# Antibody Fv variants against a carboxymuconolactone decarboxylase family protein

A tryptophan, surrounded by residues from both antibody chains, marked the mostly helical binding site on this carboxymuconolactone decarboxylase family protein from the Terrabacteria group. All structures and binding effects here were computed, so they are plausible estimates and not measurements.

Target sequence: MTDKTRSIVTISSLISGGNLEQLDHHLQFAKQNGVTKEEVADIITHLAFYVGWPKAWSAFNKAKDIWK

Starting Fv: VH: QVQLVQSGPEVKKPGASVKVSCKASGYTSTQLFISWVRQAPGQGLEWLGWIDLYDGGANYAQKFQGRVTMTTDTSTSTASMELRSLRSDDTAVYYCARGNANVDLDEGTMDGPYFDPWGQGTLVTVSS VL: DIQMTQSPVSLSASVGDRVTITCRASQSIYNALNWYQQKPGRAPKLLIYYASKLHTGGPSRFSGRGSETEFSLTISSLQPEDFATYYCQQQYDTSATFGQGTKLEIK

The two are predicted to dock like this:
Amino acid sequence: MTDKTRSIVTISSLISGGNLEQLDHHLQFAKQNGVTKEEVADIITHLAFYVGWPKAWSAFNKAKDIWK
Amino acid sequence: QVQLVQSGPEVKKPGASVKVSCKASGYTSTQLFISWVRQAPGQGLEWLGWIDLYDGGANYAQKFQGRVTMTTDTSTSTASMELRSLRSDDTAVYYCARGNANVDLDEGTMDGPYFDPWGQGTLVTVSS
Amino acid sequence: DIQMTQSPVSLSASVGDRVTITCRASQSIYNALNWYQQKPGRAPKLLIYYASKLHTGGPSRFSGRGSETEFSLTISSLQPEDFATYYCQQQYDTSATFGQGTKLEIK
């Protein structure tokens, strides 16, 4: 598993579980591992239907700040 | 630009099953969610569930769990909903609708999720 | 399931009137609320999302407001083409729940 793929798995798990304290750190790490702005937007869009609006919205706001 | 076209009306006896199809066109995303919503004559809207068109993952409303099955055929971009053990109170127009969402980090916006567009509806009549 | 309760069930108003219909959620849904318009014999059509955002191409006389459990849809100056039934719908969780609808009749 590449570092990028591992980061995608990790942030998806944290978004789904609602663990906002760790999510900020792992979104930053995902960016460092090559997850692009477009890719994280797609991840959040997809997850919105599986996790519901509040978790997707929280992830969106953090990603917006990190990939500015 | 996305269009949803549904199969034609159905007449069924109580105890039978019905399958309604919904063909999607005009989309470019690999993420396409189809919701099913019904409306009995003179009544409001009732959600039955949704399905992810690409992997067939489905989520059913509790009321219909065990009676409804949603499937996909990705080669034809078609979602289908089957309702079993029909009763007269299952008489309704059945709609499919695309679950739509979009995250745009350049604009700093998150649109959706909401249902847009809707298919034209399929009348299912259950009578003895 | 999150229950959505609309009021009134129906109302009549004149062209030019200001009309407000309401929707209450059984729990906080933040602003994860959509409004749909349905004309007789047609499929519903998205009008408002995120409680207050007008869908592209919708008439500016429609506005939404509210958050948490209390929401409203307002038509600032009623037009003849606004004769329809209006539904609120929550998208807070993975289930979609509609209100019972509010039928708007033009006098």
């Amino acid at each position: 598993m590449t570092d990028k793929t591992r980061s995608i798995v990790t942030i998806s798990s944290l978004i789904s579980g609602g663990n906002l304290e760790q999510l900020d750190h792992h979104l930053q790490f995902a960016k460092q591992n090559g997850v692009t702005k477009e890719e994280v937007a797609d991840i959040i869009t997809h997850l919105a239907f599986y996790v519901g609006w509040p978790k997707a919205w929280s992830a969106f706001n953090k990603a917006k700040d990190i990939w500015k | 630009q996305v269009q949803l076209v549904q199969s034609g009306p159905e007449v069924k006896k109580p105890g039978a099953s019905v399958k309604v199809s919904c063909k999607a066109s005009g989309y470019t995303s690999t993420q396409l969610f189809i919701s099913w919503v019904r409306q009995a004559p003179g009544q409001g809207l009732e959600w039955l569930g949704w399905i992810d068109l690409y992997d067939g993952g489905a989520n059913y409303a509790q009321k219909f769990q065990g009676r409804v099955t949603m499937t996909t055929d990705t080669s034809t971009s078609t979602a289908s909903m089957e309702l079993r053990s029909l009763r007269s109170d299952d008489t309704a127009v059945y709609y499919c609708a695309r679950g739509n969402a979009n995250v745009d980090l350049d604009e700093g916006t998150m649109d959706g999720p909401y249902f847009d567009p809707w298919g034209q509806g399929t009348l299912v009549t259950v009578s003895s | 399931d999150i229950q959505m309760t609309q009021s009134p069930v129906s109302l009549s108003a004149s062209v030019g009137d200001r009309v407000t219909i309401t929707c209450r959620a059984s729990q906080s849904i933040y602003n994860a609320l959509n409004w749909y318009q349905q004309k007789p014999g047609r499929a519903p059509k998205l009008l408002i999302y995120y409680a207050s955002k007008l869908h592209t191409g919708g008439p500016s006389r429609f506005s939404g407001r509210g958050s948490e459990t209390e929401f409203s849809l307002t038509i600032s100056s009623l037009q003849p083409e606004d004769f329809a039934t209006y539904y609120c719908q929550q998208q807070y969780d993975t289930s979609a729940t509609f209100g019972q609808g509010t039928k708007l009749e033009i006098k």

The prefixes H: and L: mark the binder's heavy and light chains, and unprefixed residues belong to the target. Numbering is sequential along each chain and follows no antibody scheme. Each variant was built on and compared with the reference, the best design up to that point.

At the start, the light chain gathered around Trp53, while CDR-H1 and CDR-H2 met His46, Phe49 and Tyr50. The long CDR-H3 reached across the helices to Phe60 and Lys37.

## H:Q31N, H:N100S and L:A32Y

Before these changes, H:Gln31 hydrogen-bonded to the Asp42 backbone and lay against His46, H:Asn100 grazed Phe49, and L:Ala32 touched Trp53. Prediction placed the variant below the reference.

The shorter H:Asn31 met only Thr45, H:Ser100 stayed marginal, and L:Tyr32 contacted Trp53 and Pro54. Losing the Asp42 bond, along with one from the H:Val103 backbone to Thr45, may have contributed.

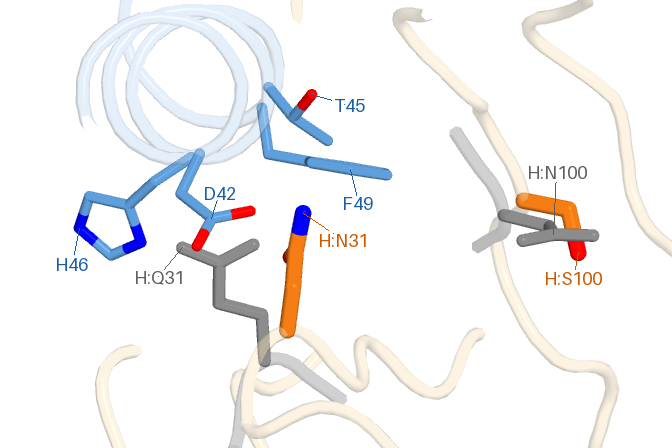
H:Q31N and H:N100S near Asp42, Thr45, His46 and Phe49, with old side chains gray, new ones orange and target residues blue. Dashes in these pictures mark polar contacts in a single prediction; a bond that most other predictions lack is treated as absent in the text.

## L:N31R and L:Y50G

Arginine replaced L:Asn31, which had no stable target contact, and glycine replaced L:Tyr50, which leaned on Trp53. Under these changes, predicted binding was essentially unaffected, and the reference stayed.

Neither new residue engaged the target, and the hydrogen bonds to Tyr50 and Thr45 disappeared. A new bond from the H:Gly112 backbone to Trp53 may have compensated.

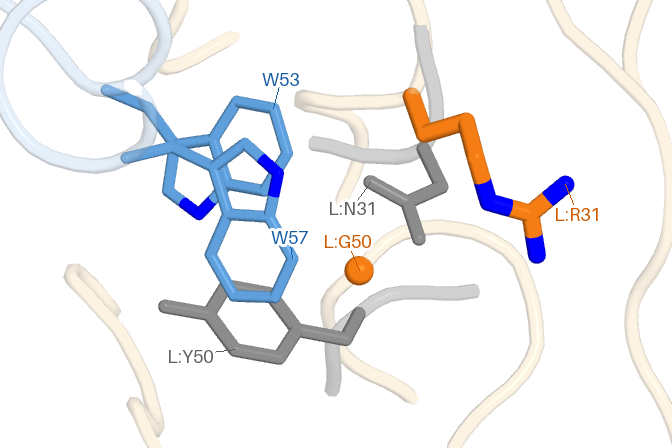
L:Y50G and L:N31R with Trp53 and Trp57.

## H:F33Y and L:Y92F

H:Phe33, resting on Phe49 and Tyr50, gained a hydroxyl. L:Tyr92, which touched Pro54 and shared a backbone hydrogen bond with Trp53, lost its own hydroxyl. The variant was expected to bind about as well as the reference and was not kept.

H:Tyr33 traded Tyr50 contact for a hydrogen bond to His46, and L:Phe92 retained only Pro54. The new bond perhaps offset those lost to Trp53 and Thr45.

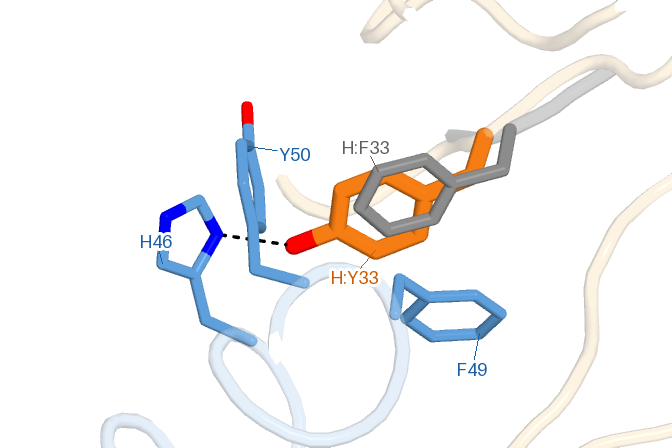
H:F33Y beside His46, Phe49 and Tyr50.

## H:V103Y and H:P113V

Tyrosine replaced H:Val103, which sat among Ala41, Ile44, Thr45 and Phe60, and valine replaced H:Pro113, which touched Phe49 and Trp53. Predicted affinity fell far below that of the reference.

No reliable bound arrangement emerged, so contacts could not explain the drop.

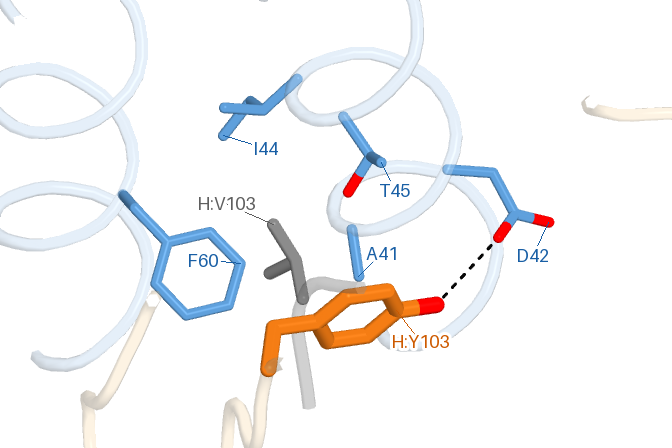
H:V103Y with Ala41, Ile44, Thr45 and Phe60.

## H:A101I

H:Ala101, whose methyl group touched Phe49, became isoleucine. Modelling placed this variant above the reference, which it replaced.

H:Ile101 lay against Thr45, although the H:Val103 backbone bond to that residue was lost. The larger branched side chain probably filled space along the helix that alanine could not reach.

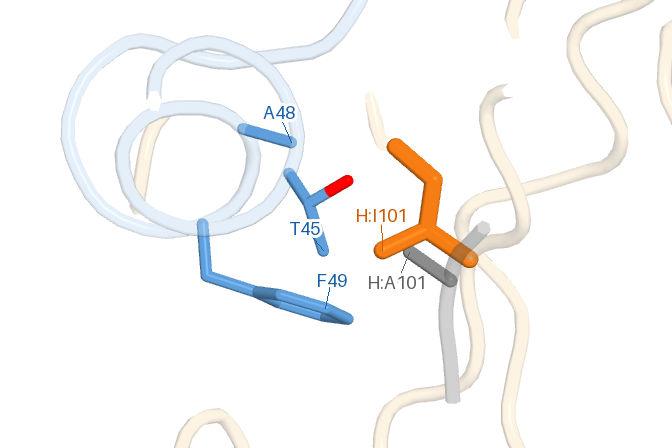
H:A101I beside Thr45, Ala48 and Phe49.

## H:L105F

H:Leu105, nestled among Lys37, Ala41, Phe60, Ala63 and Lys64, became phenylalanine. Under this change, computed binding was worse.

The ring kept all those neighbors and added Val40, so no lost contact explained the result. Leucine's shape may simply have suited the gap between the helices better.

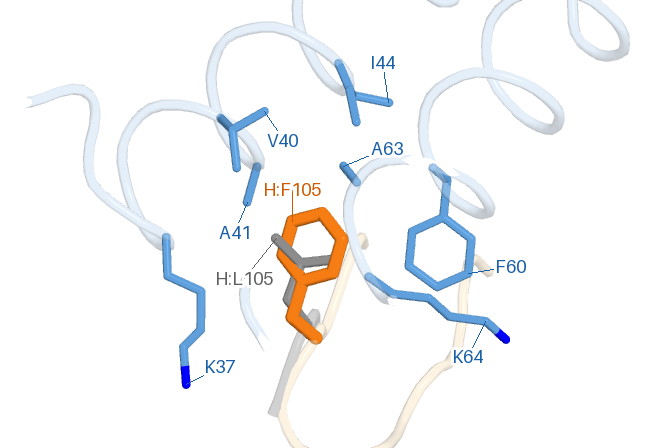
H:L105F among Lys37, Val40, Ala41, Phe60, Ala63 and Lys64.

## H:D52V, H:G99M and L:N31Y

In the reference, H:Asp52 hydrogen-bonded to Tyr50, H:Gly99 skimmed Phe49, and L:Asn31 made no lasting contact. This variant was expected to bind less tightly.

H:Met99 and H:Ile101 gained contact with Phe49 as H:Pro113 lost it, and L:Tyr31 stayed unengaged. H:Val52 could not accept a hydrogen bond from the Tyr50 hydroxyl, a plausible cost.

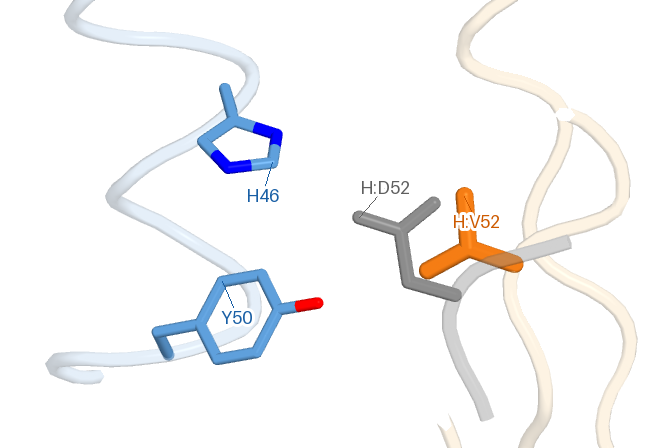
H:D52V near His46 and Tyr50.

## H:D55E, H:D111E and L:A32V

Glutamate replaced both H:Asp55, at the fringe of His46 and Tyr50, and H:Asp111, which had no stable contact. L:Ala32, against Trp53, became valine. Predicted affinity increased, and all three changes were carried forward.

Neither glutamate gained contacts. L:Val32 stayed on Trp53, where L:Tyr92 now also packed. H:Ile101 reached Phe49 and H:Met110 reached Ile44, while H:Pro113 left Phe49 and L:Thr94 left Tyr50. Fuller nonpolar cover of Trp53 may have helped, but no change was tested alone.

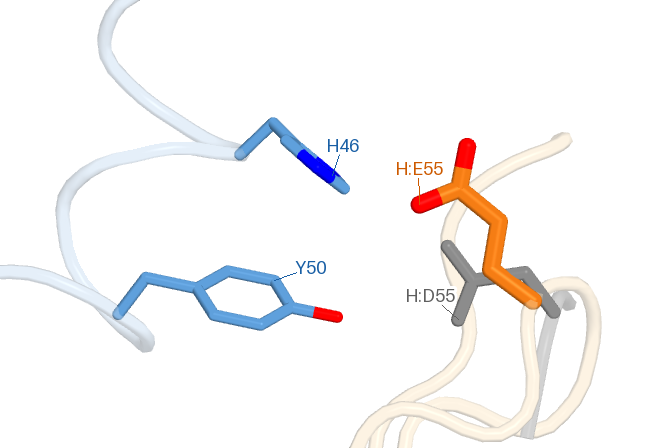
H:D55E near His46 and Tyr50.

## H:G57R, H:N100G and L:D93N

All three original residues only brushed the target: H:Gly57 at Tyr50, H:Asn100 at Phe49 and L:Asp93 at Gly52. Computation placed the variant below the reference.

H:Arg57 settled against Tyr50 and L:Tyr50 hydrogen-bonded to Trp53, while H:Gly100 and L:Asn93 stayed peripheral. CDR-H3 gained contacts at Ala48 and Trp53 but lost others at Ile44 and Thr45. These mixed shifts gave no clear explanation.

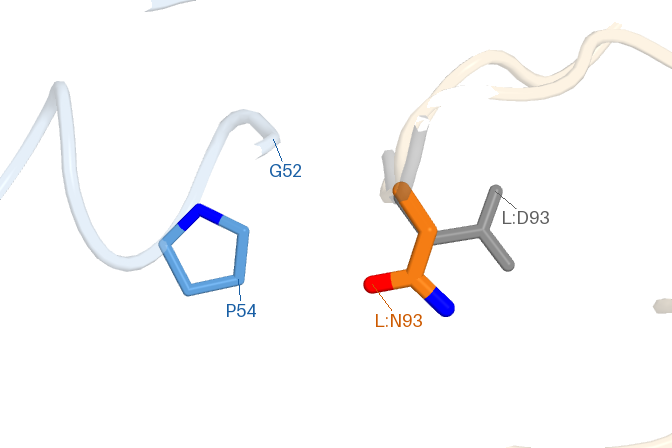
L:D93N beside Gly52 and Pro54.

## H:G99L and H:G108N

Two CDR-H3 glycines acquired side chains: H:Gly99, which skimmed Phe49, and H:Gly108, which skimmed Phe60 and Lys64. Under this pair, modelled binding was better, making it the new reference.

H:Leu99 packed against Phe49, while H:Asn108 remained marginal. H:Ile101 reached Ala48, and H:Val103 took over Ile44 from H:Met110 and exchanged its Thr45 packing for the backbone hydrogen bond. Burial of Phe49 and a better-seated loop were plausible causes, though methionine at H:99 had also reached Phe49 in a losing combination.

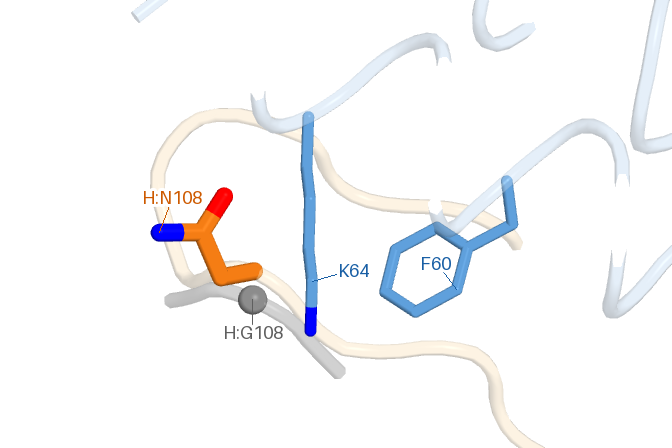
H:G108N near Phe60 and Lys64.

## H:W50P and H:D106P

Prolines replaced H:Trp50, which covered Phe49 and Tyr50, and H:Asp106, which formed a salt bridge with Lys37. Predicted affinity decreased sharply relative to the reference.

H:Pro50 lost hold of the target, L:Thr94 left Tyr50, and the Thr45 hydrogen bond broke. H:Pro106 touched Lys37 without pairing with its charge. Lost aromatic cover, the missing salt bridge and proline's backbone constraints could all have contributed.

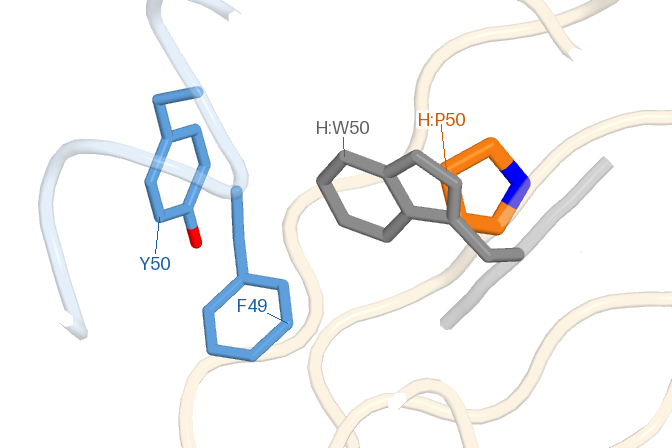
H:W50P beside Phe49 and Tyr50.

## H:D106E and H:N108D

H:Asp106, paired with Lys37, was lengthened to glutamate, and H:Asn108, at the edge of Phe60 and Lys64, became aspartate. Prediction put the variant roughly level with the reference, which was retained.

H:Glu106 preserved the salt bridge, H:Asp108 lay against Lys64 without forming one, and L:Tyr50 switched from packing to hydrogen bonding at Trp53. These exchanges apparently mattered little overall.

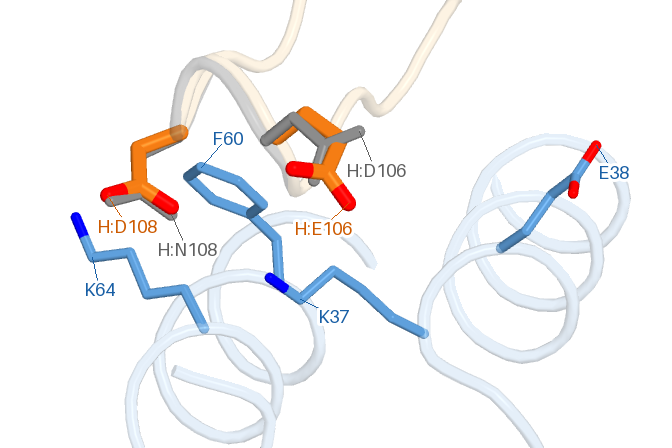
H:D106E and H:N108D with Lys37, Glu38, Phe60 and Lys64.

## H:Q31L and L:V32S

Leucine replaced H:Gln31, then bonded to the Asp42 backbone, and serine replaced L:Val32, which rested on Trp53. The variant was expected to bind less tightly than the reference.

H:Leu31 met Thr45 and His46 but could not make that hydrogen bond. L:Ser32 scarcely reached Trp53, and L:Tyr30 also lost contact with it. Uncovering the indole ring probably added to the cost of the lost bond.

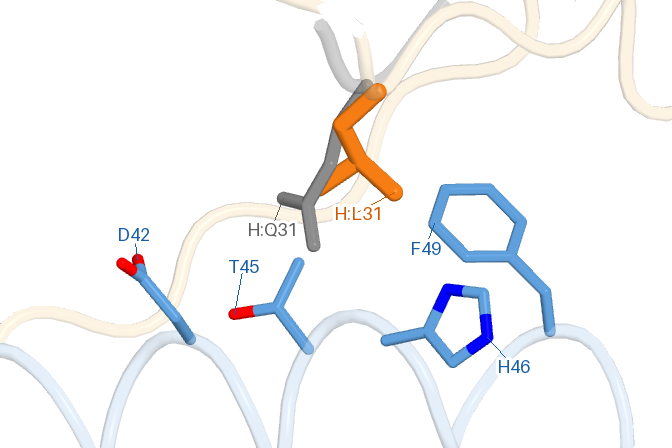
H:Q31L near Asp42, Thr45, His46 and Phe49.

## H:D106E and L:D93G

H:Asp106, the partner of Lys37, again became glutamate. This time glycine also replaced L:Asp93, which grazed Gly52, Trp53 and Pro54. Computed affinity increased, and the variant became the reference.

H:Glu106 kept the salt bridge and packed along Lys37, despite approaching the like-charged Glu38. L:Gly93 stayed marginal, and L:Tyr50 gained a hydrogen bond to Trp53. Because H:D106E had appeared in a neutral pair, removing the light-chain aspartate may have mattered, though neither change was isolated.

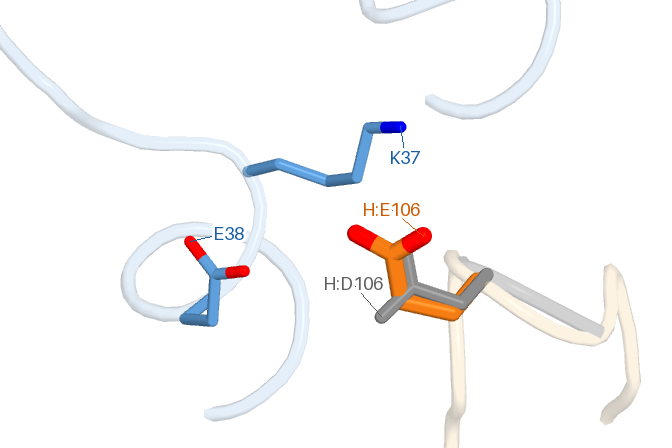
H:D106E beside Lys37 and Glu38.

## H:G112F and L:Y92W

H:Gly112, just within reach of Trp53, became phenylalanine. L:Tyr92, which touched Trp53 and Pro54 and bonded to the Trp53 backbone, became tryptophan. Modelling placed the variant far below the reference.

H:Phe112, H:Met110 and H:Pro113 closed on Trp53, but L:Trp92 held only Pro54, and both the L:Tyr30 contact and the L:Tyr50 bond to Trp53 vanished. The extra bulk probably crowded the light chain away from the indole.

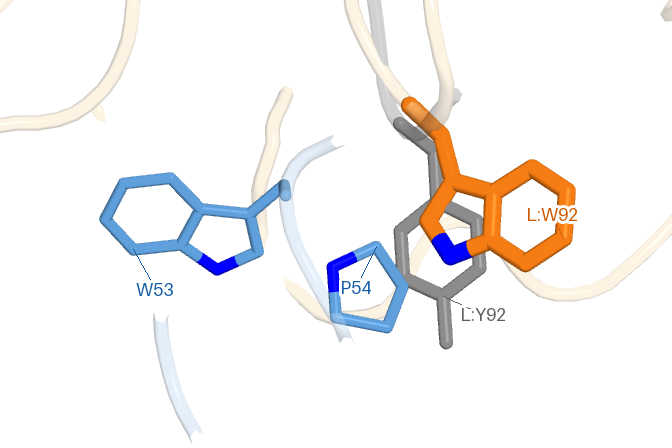
L:Y92W beside Trp53 and Pro54.

## H:F33I, H:I101Y and L:Y50H

Beforehand, H:Phe33 touched Phe49 and Tyr50, H:Ile101 touched Ala48 and Phe49, and L:Tyr50 hydrogen-bonded to Trp53. Under the three changes, predicted binding was much worse.

H:Ile33 kept only Phe49, H:Tyr101 spread across Thr45, Phe49 and Trp53, and L:His50 made no stable contact. H:Asp52 also lost its bond to Tyr50. Loosening the hold on both Tyr50 and Trp53 may explain the large drop.

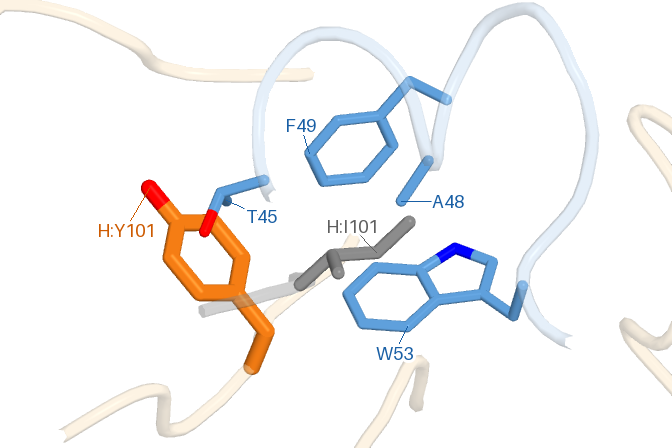
H:I101Y with Thr45, Ala48, Phe49 and Trp53.

## H:V103Y

H:Val103, lying against Ala41, Ile44 and Phe60 with its backbone bonded to Thr45, was now changed to tyrosine alone. The variant was expected to bind less tightly than the reference.

H:Tyr103 kept the bond but left Ala41 for Ala48 and Ala56, while H:Met110 lost Ala56. The ring seemed too large for valine's niche, consistent with the earlier variant containing this change.

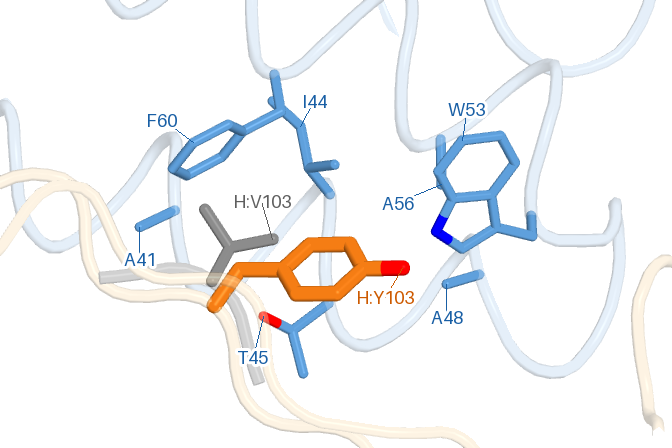
H:V103Y among Ala41, Ile44, Thr45, Ala48, Ala56 and Phe60.

## H:G112N and L:V32P

Asparagine replaced H:Gly112, which brushed Trp53, and proline replaced L:Val32, which packed against it. Predicted affinity decreased greatly relative to the reference.

Both positions kept similar contacts, but the hydrogen bonds from L:Tyr50 to Trp53 and from H:Val103 to Thr45 were lost. Removing glycine and adding proline both restrict the backbone, so altered loop shapes were a possible cause.

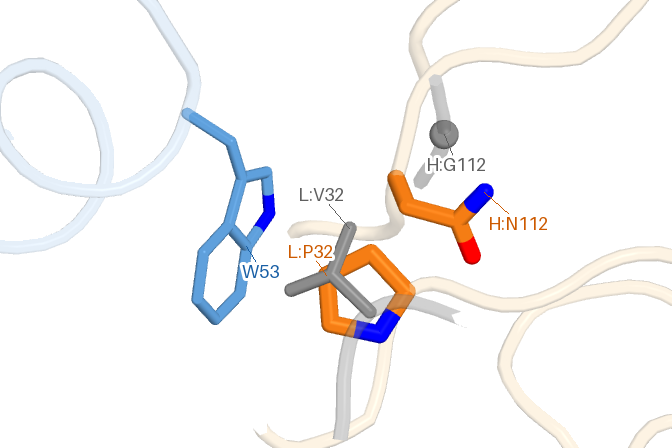
L:V32P and H:G112N around Trp53.

## The resulting design

The best design was the reference established by H:D106E and L:D93G. It also carried H:D55E, H:G99L, H:A101I, H:G108N, H:D111E and L:A32V. It was predicted to bind far better than the starting Fv, with a confidently modelled interface.

Final Fv: VH: QVQLVQSGPEVKKPGASVKVSCKASGYTSTQLFISWVRQAPGQGLEWLGWIDLYEGGANYAQKFQGRVTMTTDTSTSTASMELRSLRSDDTAVYYCARLNINVDLEENTMEGPYFDPWGQGTLVTVSS VL: DIQMTQSPVSLSASVGDRVTITCRASQSIYNVLNWYQQKPGRAPKLLIYYASKLHTGGPSRFSGRGSETEFSLTISSLQPEDFATYYCQQQYGTSATFGQGTKLEIK

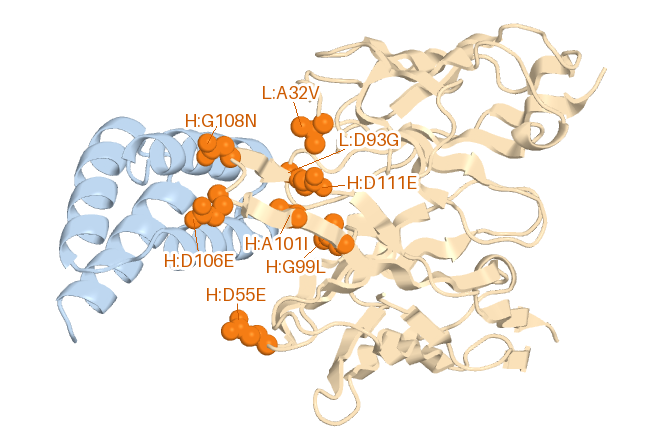
The final complex, with the target pale blue, the binder pale orange and side chains that differ from the start as orange spheres.

## What the predictions favored

Along the helices, the predictions favored medium-sized nonpolar side chains in CDR-H3: H:Leu99 on Phe49, H:Ile101 on Ala48 and Phe49, and H:Val103, H:Leu105 and H:Met110 around Phe60. Single changes gave the firmest evidence, with isoleucine beating alanine at H:101 and aromatic replacements losing at H:103 and H:105. Either acidic residue at H:106 supplied the salt bridge to Lys37.

Around Phe49 and Tyr50, the favored designs kept aromatic H:Phe33 and H:Trp50, with H:Asp52 as a hydrogen-bond acceptor and H:Gln31 nearby at His46. Trp53 was best accommodated by compact L:Val32 among L:Tyr30, L:Tyr50 and L:Tyr92, with glycine at H:112, although one variant lost L:Tyr50 without a net penalty.

On the weaker evidence of combined changes, the predictions argued against proline at H:50, H:106 or L:32, against removing the partners of Tyr50, and against either crowding or uncovering Trp53. Side chains that fitted the available space without displacing their neighbors generally fared best.